Designing a minibinder for acyl-coenzyme A thioesterase 13

The target was acyl-coenzyme A thioesterase 13 from Rhamnaceae, possibly a single domain of it.

Target sequence: MEGQLAREANKRIENVSKGVDGTKLEALAVEGLRVVHAQKGLLRCRFLISNAVSDQRGNWYVGAITTLMDDLAAFATYSSTGLVNATVSLNISYYSTAKIQEEVDIEAKVVAEMGKLTSVVVEVKRTDNGKLIALGRQWMTSIKNQSGQ

Starting binder sequence: DDEDDEDEEEEEEILEEIIELLIEFMELRAEARRAARNGEDTEEVEEAMEEIHEELPELMERLEQ

Co-folded model of the target and the binder:
């Protein structure tokens, strides 16, 4: 009974997102994302800024930039460590903005590994002129799995 | 078997597979954050993430060749 109620609540949240809600926003938020290079500890993407991640004036939401940078850093870390990870700290400096239908290049690069901690730098630049939009520095930690690793 | 054409097609296919894994990874991370906020178990989501890692190294090696 209680598990059924929790599933119904989660389903309502998901349904609102898929038609009139925020859960489908996550799928739409990555529309226009492409991988242009990948190797262990390095991920380069190109992203076409869509309506789903832009405000009413057409500016790319800061929260959307932050979420994307965090996720790409986690993927780059995962490609290097092979371990599920979580963000321990996230420091982002924002230098400029970008608008709907503009493209950006995003590079997430592991720059150090220390025990279960991994340091990642993420750089967001405009594709057309290389202007810096945001620079992030993150520490990621591996999450213990069932094997105790 | 024209290697130049096949190399470009293979790289595009590999990159498409990697973006699919990346999207799945991002969805799983969002689900894990939601489950953790609700005090729910994240083990199933974390296991799905581990399956992504089993596929990713081979794709990256193929991309480098």
């Amino acid at each position: 009974m209680e598990g059924q109620l929790a599933r119904e609540a989660n389903k309502r949240i998901e349904n609102v997102s898929k038609g009139v809600d925020g859960t489908k926003l996550e799928a739409l938020a990555v529309e226009g994302l492409r991988v242009v290079h990948a190797q262990k500890g390095l991920l380069r993407c190109r992203f076409l800024i869509s309506n789903a991640v832009s405000d009413q004036r057409g500016n790319w939401y800061v929260g959307a930039i932050t979420t994307l940078m965090d996720d790409l850093a986690a993927f780059a870390t995962y490609s290097s460590t092979g371990l599920v990870n979580a963000t321990v700290s996230l420091n982002i400096s924002y230098y400029s903005t970008a608008k709907i239908q503009e493209e950006v290049d995003i590079e997430a690069k592991v720059v150090a590994e220390m025990g279960k901690l991994t340091s990642v730098v993420v750089e967001v630049k405009r594709t057309d002129n290389g202007k810096l939009i945001a620079l992030g520095r993150q520490w990621m930690t591996s999450i213990k799995n069932q094997s105790g690793q | 078997d024209d290697e130049d054409d096949e190399d470009e097609e293979e790289e595009e296919e590999i990159l498409e597979e990697i973006i699919e894994l990346l999207i799945e990874f991002m969805e799983l991370r969002a689900e894990a954050r939601r489950a953790a906020r609700n005090g729910e178990d994240t083990e199933e989501v974390e296991e799905a993430m581990e399956e992504i890692h089993e596929e990713l190294p081979e794709l990256m090696e193929r991309l480098e060749q």

All structures and binding changes below were computed by a model judging each mutant's interface, and none was measured.

With L15V+F25Y, computed binding went down sharply from the starting design. On the binder's first helix, L15 had rested against target V35, and F25 against target A74, F75 and Y78. Valine shortens the first side chain, and tyrosine adds a hydroxyl that can be costly to bury. The model could not place the mutant reliably, so neither explanation could be checked.

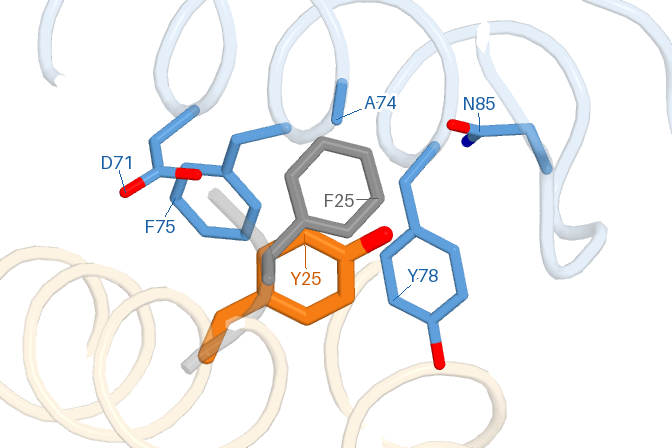
F25Y near target A74, F75 and Y78, with the old side chain gray, the new one orange and target residues blue. Each close-up shows one of several predicted models, with close polar atoms joined by dashes; the description keeps to bonds found in a majority of the models.

F25K+R29H was also predicted to weaken binding greatly. Binder R29, one turn beyond F25, had formed salt bridges with target D70 and D71. Histidine is shorter and mostly uncharged, while lysine brings a charge to the nonpolar site of F25. Both were plausible liabilities, although no dependable binding arrangement emerged.

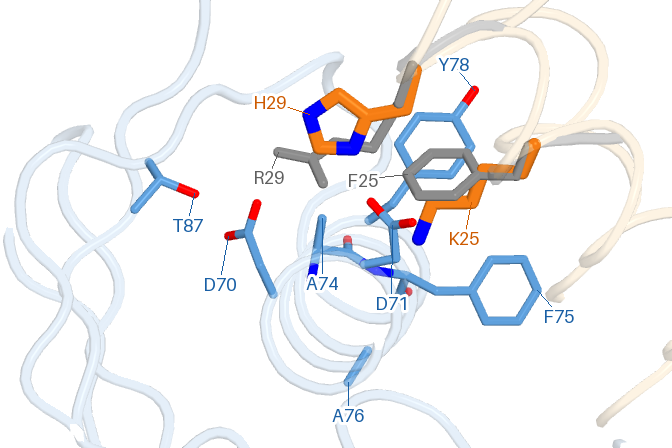
F25K+R29H laid onto the earlier design's pose, near target D70, D71, F75 and Y78.

E50L+M60R, on the second helix, gave a much weaker expected binder. Leucine at 50 lost a backbone hydrogen bond to target Y78. M60 had lain against target A38, Q39 and S79; arginine left A38, reached K40 and hydrogen-bonded to the S79 backbone. Binder L15, M49 and I52 also lost contacts. Lost packing, and a positive charge beside target K40, may have outweighed the new bond.

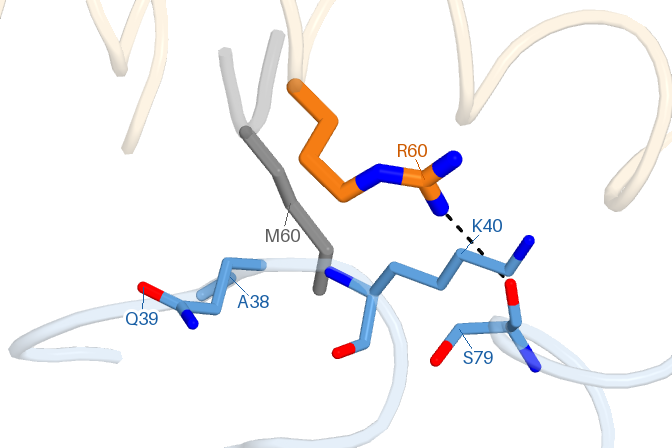
M60R with target A38, Q39, K40 and S79.

The mutant E51K+L63T was less likely to bind, by the model. Binder E51 had only grazed target Y78, and lysine found no lasting partner. Threonine at 63 replaced leucine's packing against target A38 with a hydrogen bond to its backbone. That may have been a poor trade, since polar groups must give up water to bond with each other.

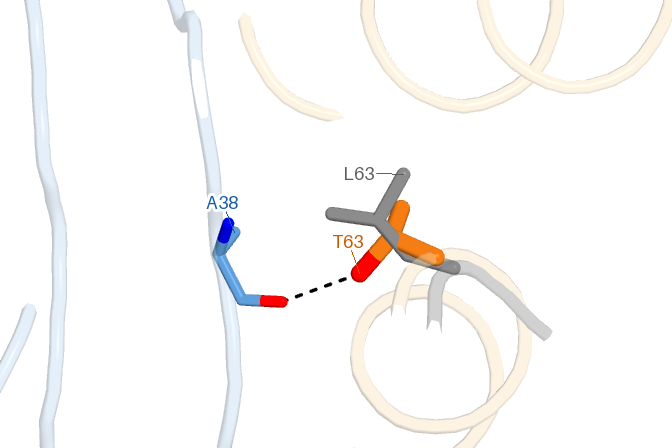
L63T beside target A38, with the old binder laid onto the new pose.

M26I+M60L was predicted to strengthen binding and became the running best. Isoleucine kept the contacts of binder M26 with target V30 and D71. Leucine at 60 kept target A38 and Q39, exchanging S79 for K40. The binder shifted, bringing its L22 against target L33 and taking its L15 off target V35. Branched side chains are less flexible than methionine and may have cost less to fix in place, but neither substitution was tested alone.

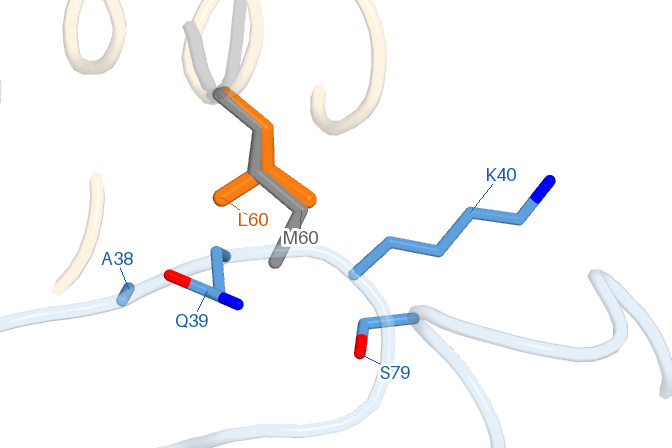
M60L with target A38, Q39, K40 and S79, the old binder laid onto the new pose.

Computed binding went down with R29W+M49I. Tryptophan at 29 touched target D70, A74 and M140 and hydrogen-bonded to the N85 backbone, but could not replace arginine's salt bridges. Isoleucine at 49 met target V84 and lost a backbone hydrogen bond to Y78. Although binder R33 gained a salt bridge to target D70, the result suggested that the charge at 29 was worth more than a broad ring.

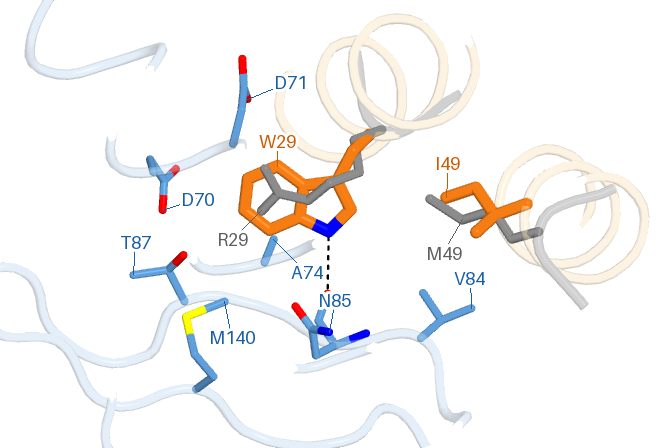
R29W+M49I with target D70, D71, A74, V84, N85 and M140.

A48M+L60K made binding far less likely, by the model. Position 48 had hardly reached the target, and methionine made no stable contact. Binder L60 had nestled against target A38, Q39 and K40, whereas lysine merely brushed K40. As with arginine earlier, a positive side chain seemed ill suited to a packing site beside a target lysine.

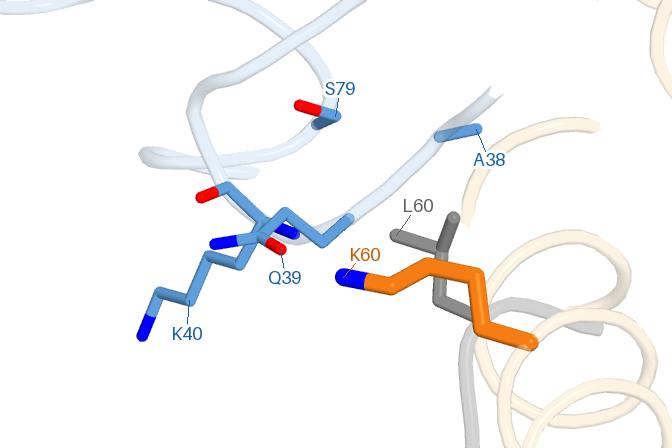
L60K with target A38, Q39, K40 and S79.

For I18L+I26Y, the prediction was a much weaker binder. Binder I18 had sat against target V35, A38 and F75, and binder I26 against target V30 and D71. Leucine changes only the branching, whereas tyrosine adds considerable bulk. Crowding at 26 was therefore a reasonable guess, but the mutant's placement was too uncertain to show it.

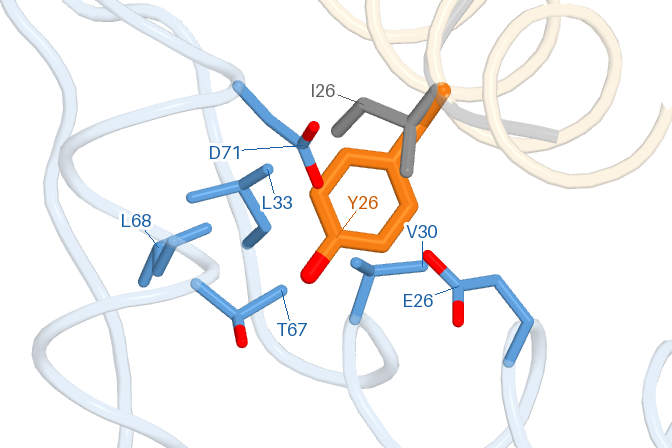
I26Y laid onto the earlier design's pose, near target E26, V30, L33 and D71.

With E20D+M49F, computed binding went up, and this mutant became the running best. Neither acidic residue at binder position 20 held a contact with the target. Phenylalanine at 49 kept the backbone hydrogen bond to target Y78 and added packing against V84 as the binder shifted. The ring was the likelier contributor, probably by covering nonpolar surface, although the pair was not separated.

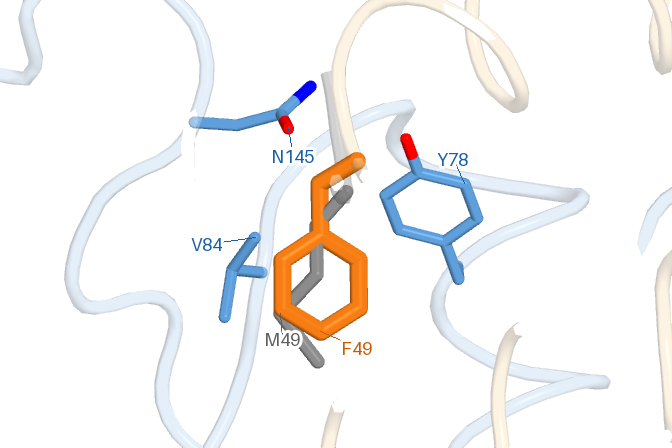
M49F with target Y78, V84 and N145.

E46F+L56V was predicted to weaken binding. Binder E46 had only skimmed target K144, and phenylalanine gained contacts with V84 and I143. At 56, valine still met target F75 and S79, as leucine had. The contacts alone did not explain the decline, but valine is shorter and less favorable in a helix, so it may have filled that site less well.

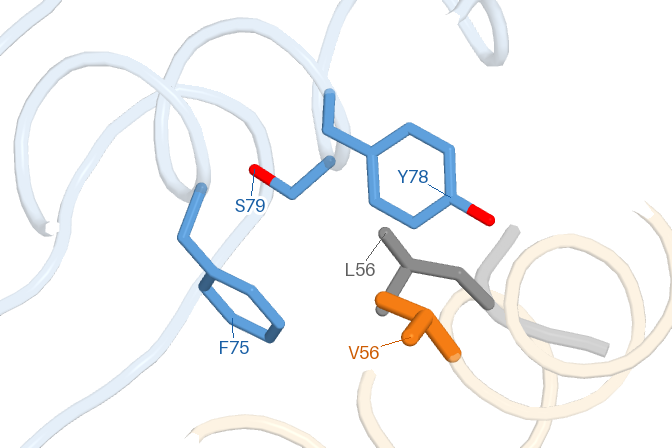
L56V with target F75, Y78 and S79.

I26F+R29L brought a large fall in computed binding. Phenylalanine at binder position 26 kept target V30 and D71, exchanging target E26 for L72. Leucine at 29 lost both salt bridges and scarcely reached target D71 or A74. Leaving the two aspartates without their arginine was a likely cause, though a ring at 26 had now appeared in two unfavorable mutants.

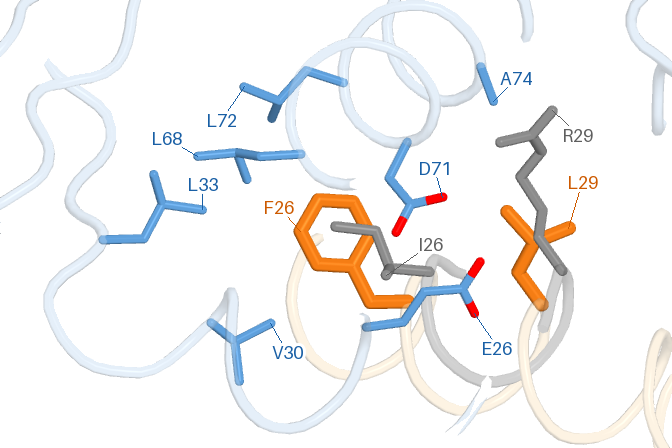
I26F+R29L with target V30, D71, L72 and A74.

The mutant R34Q+L56F was expected to be a far weaker binder. Neither arginine nor glutamine at binder position 34 engaged the target consistently. Phenylalanine at 56 met the same target F75 and S79 as leucine, while binder L22 lost target L43. The ring may have wedged the surfaces apart. Together with the valine mutant, this hinted at a site that suited leucine's size and shape.

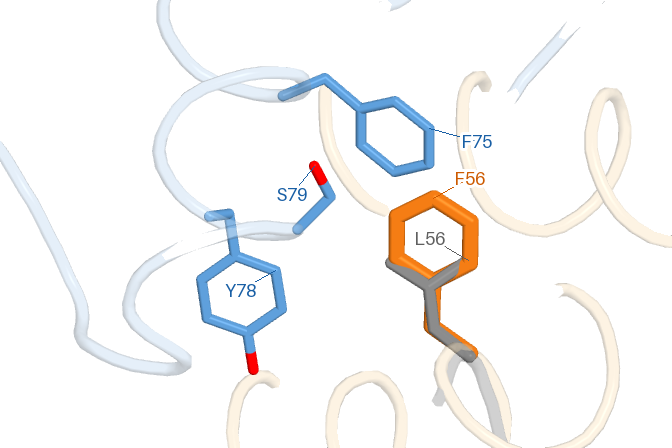
L56F with target F75, Y78 and S79.

F25N+F49H lowered the modelled likelihood of binding. Asparagine at 25 retained target F75 and Y78 but lost A74. Histidine at 49 retained target V84, yet both it and binder H53 lacked the earlier backbone hydrogen bonds to target Y78. Binder L21 gained a contact with target F75, apparently too little to offset replacing two hydrophobic rings with smaller, polar groups.

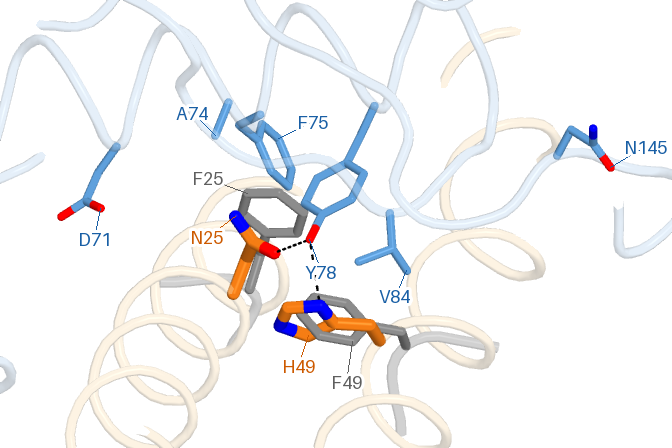
F25N+F49H with target A74, F75, Y78 and V84.

Computed binding dropped steeply with L22K+F25Y, and the model found no convincing way to seat the binder. Binder L22 had been surrounded by target L33, L43, L72 and F75, an entirely hydrophobic group. Burying lysine there would strip water from a charge without offering a partner. Tyrosine at 25, next to target A74, F75 and Y78, may have added to the cost.

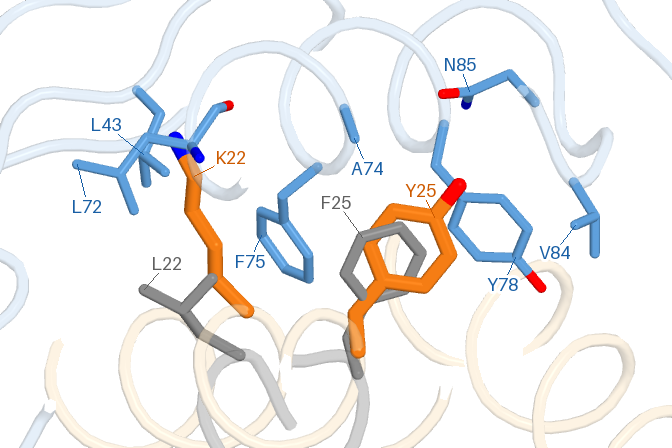
L22K+F25Y laid onto the earlier design's pose, near target L43, L72, F75 and Y78.

E31I+L60V yielded a weaker predicted binder. Binder E31 had no regular partner, and isoleucine gained target V16, S17, V20 and T23. Valine at 60 kept target Q39 but lost A38. Binder R33 and E64 also gained contacts, so a broader interface did not ensure a better one. The shorter valine may have left a gap beside target A38.

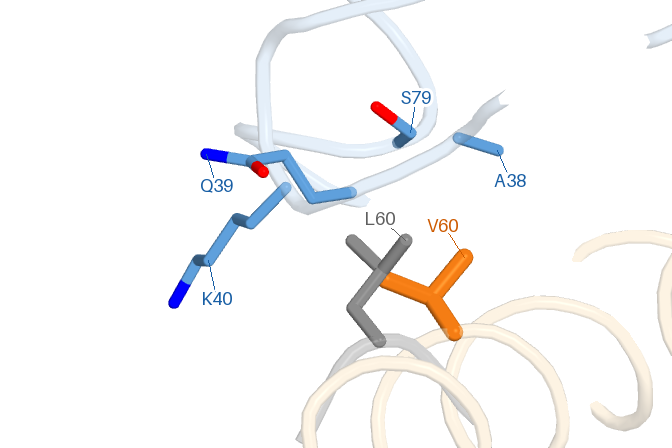
L60V with target A38, Q39, K40 and S79.

F25Y+R29Y was predicted to weaken binding severely. Tyrosine at 25 kept phenylalanine's partners, target A74, F75 and Y78. Tyrosine at 29 hydrogen-bonded to target D70 and T87 and lay against D71 and A74, but the salt bridges were gone. Neutral hydrogen bonds seemed a poor substitute for pairing charges. F25Y had also fared badly with two other partners, so its hydroxyl remained a suspect.

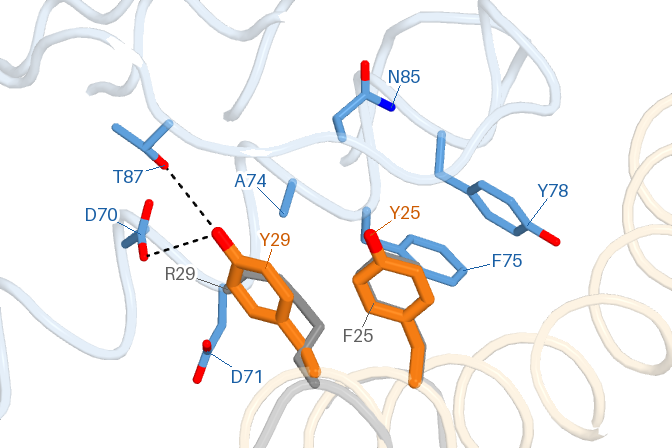
F25Y+R29Y with target D70, D71, F75, Y78 and T87.

A32L+E46F was expected to be a stronger binder and became the running best. Leucine at 32 came lightly into reach of target V84 and I143, which alanine had not. Phenylalanine at 46 spread across target V84, I143, K144 and N145, where glutamate had only skimmed K144. Binder R34 gained a salt bridge to target E26, while binder H53 lost its backbone hydrogen bond to target Y78. Covering this loop surface probably helped. The earlier decline with E46F may thus have come from L56V, or the ring may have needed L32 beside it.

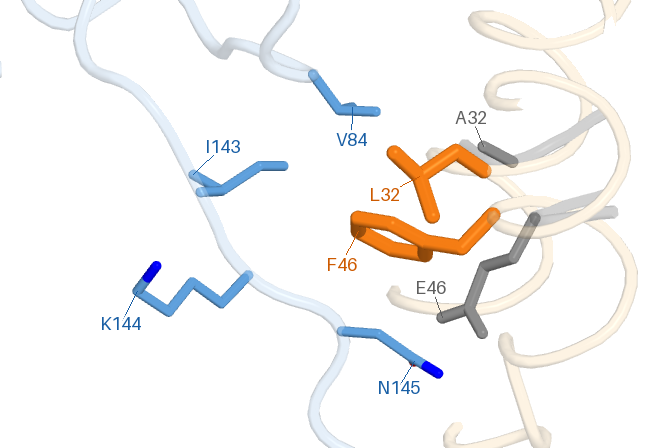
A32L+E46F with target V84, I143, K144 and N145.

With F25I+F46Y, computed binding went down. Isoleucine at 25 kept target F75 and Y78 but, like asparagine, lost A74. Tyrosine at 46 gained a hydrogen bond to the backbone of target K144 and lost I143. Binder H53 and L56 gained contacts with target Y78, but these apparently did not repay the nonpolar packing given up.

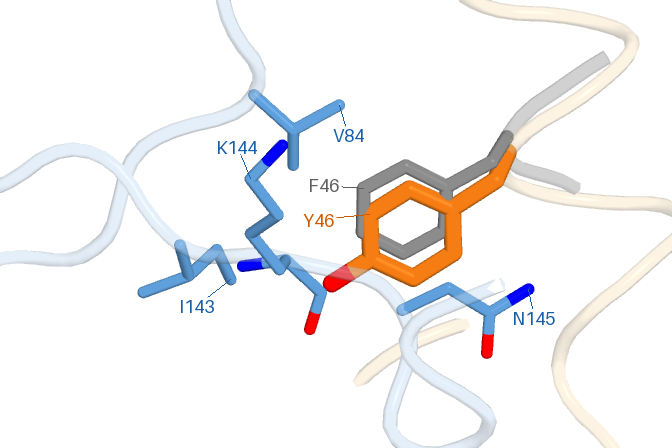
F46Y with target V84, I143, K144 and N145.

The overall best therefore carried E20D+M26I+A32L+E46F+M49F+M60L. It was predicted to bind far more strongly than the starting design, and the model was confident in its interface.

Final binder sequence: DDEDDEDEEEEEEILEEIIDLLIEFIELRAELRRAARNGEDTEEVFEAFEEIHEELPELLERLEQ

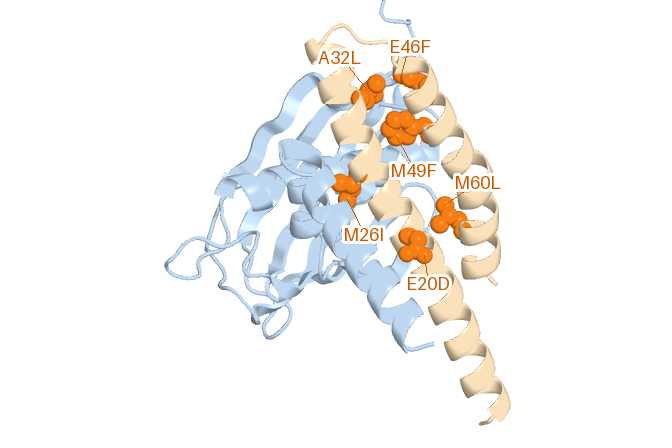
The whole final complex, with the target pale blue, the binder pale orange and side chains that differ from the start as orange spheres.

Because substitutions came in pairs, preferences at single positions remained inferences. On the binder's first helix, the predictions favored a hydrophobic face: L15, I18 and I19 around target V35, L22 in the cluster of target L33, L43, L72 and F75, and I23 and I26 against target V30. Binder F25 spanned target A74, F75 and Y78, and binder R29 supplied a positive charge for target D70 and D71. Every mutant that replaced F25 or R29 had lower computed binding.

On the second helix, the predictions favored phenylalanines at 46 and 49 over target V84 and the neighboring loop surface, with binder I52 and H53 against target Y78. Leucine was preferred at 56 for target F75 and S79, and at 60 and 63 around target A38. They disfavored positive charges at binder positions 22, 25 and 60, aromatic rings at 26 and 56, shortening the interface leucines, and giving up nonpolar packing or the R29 salt bridges for a new hydrogen bond.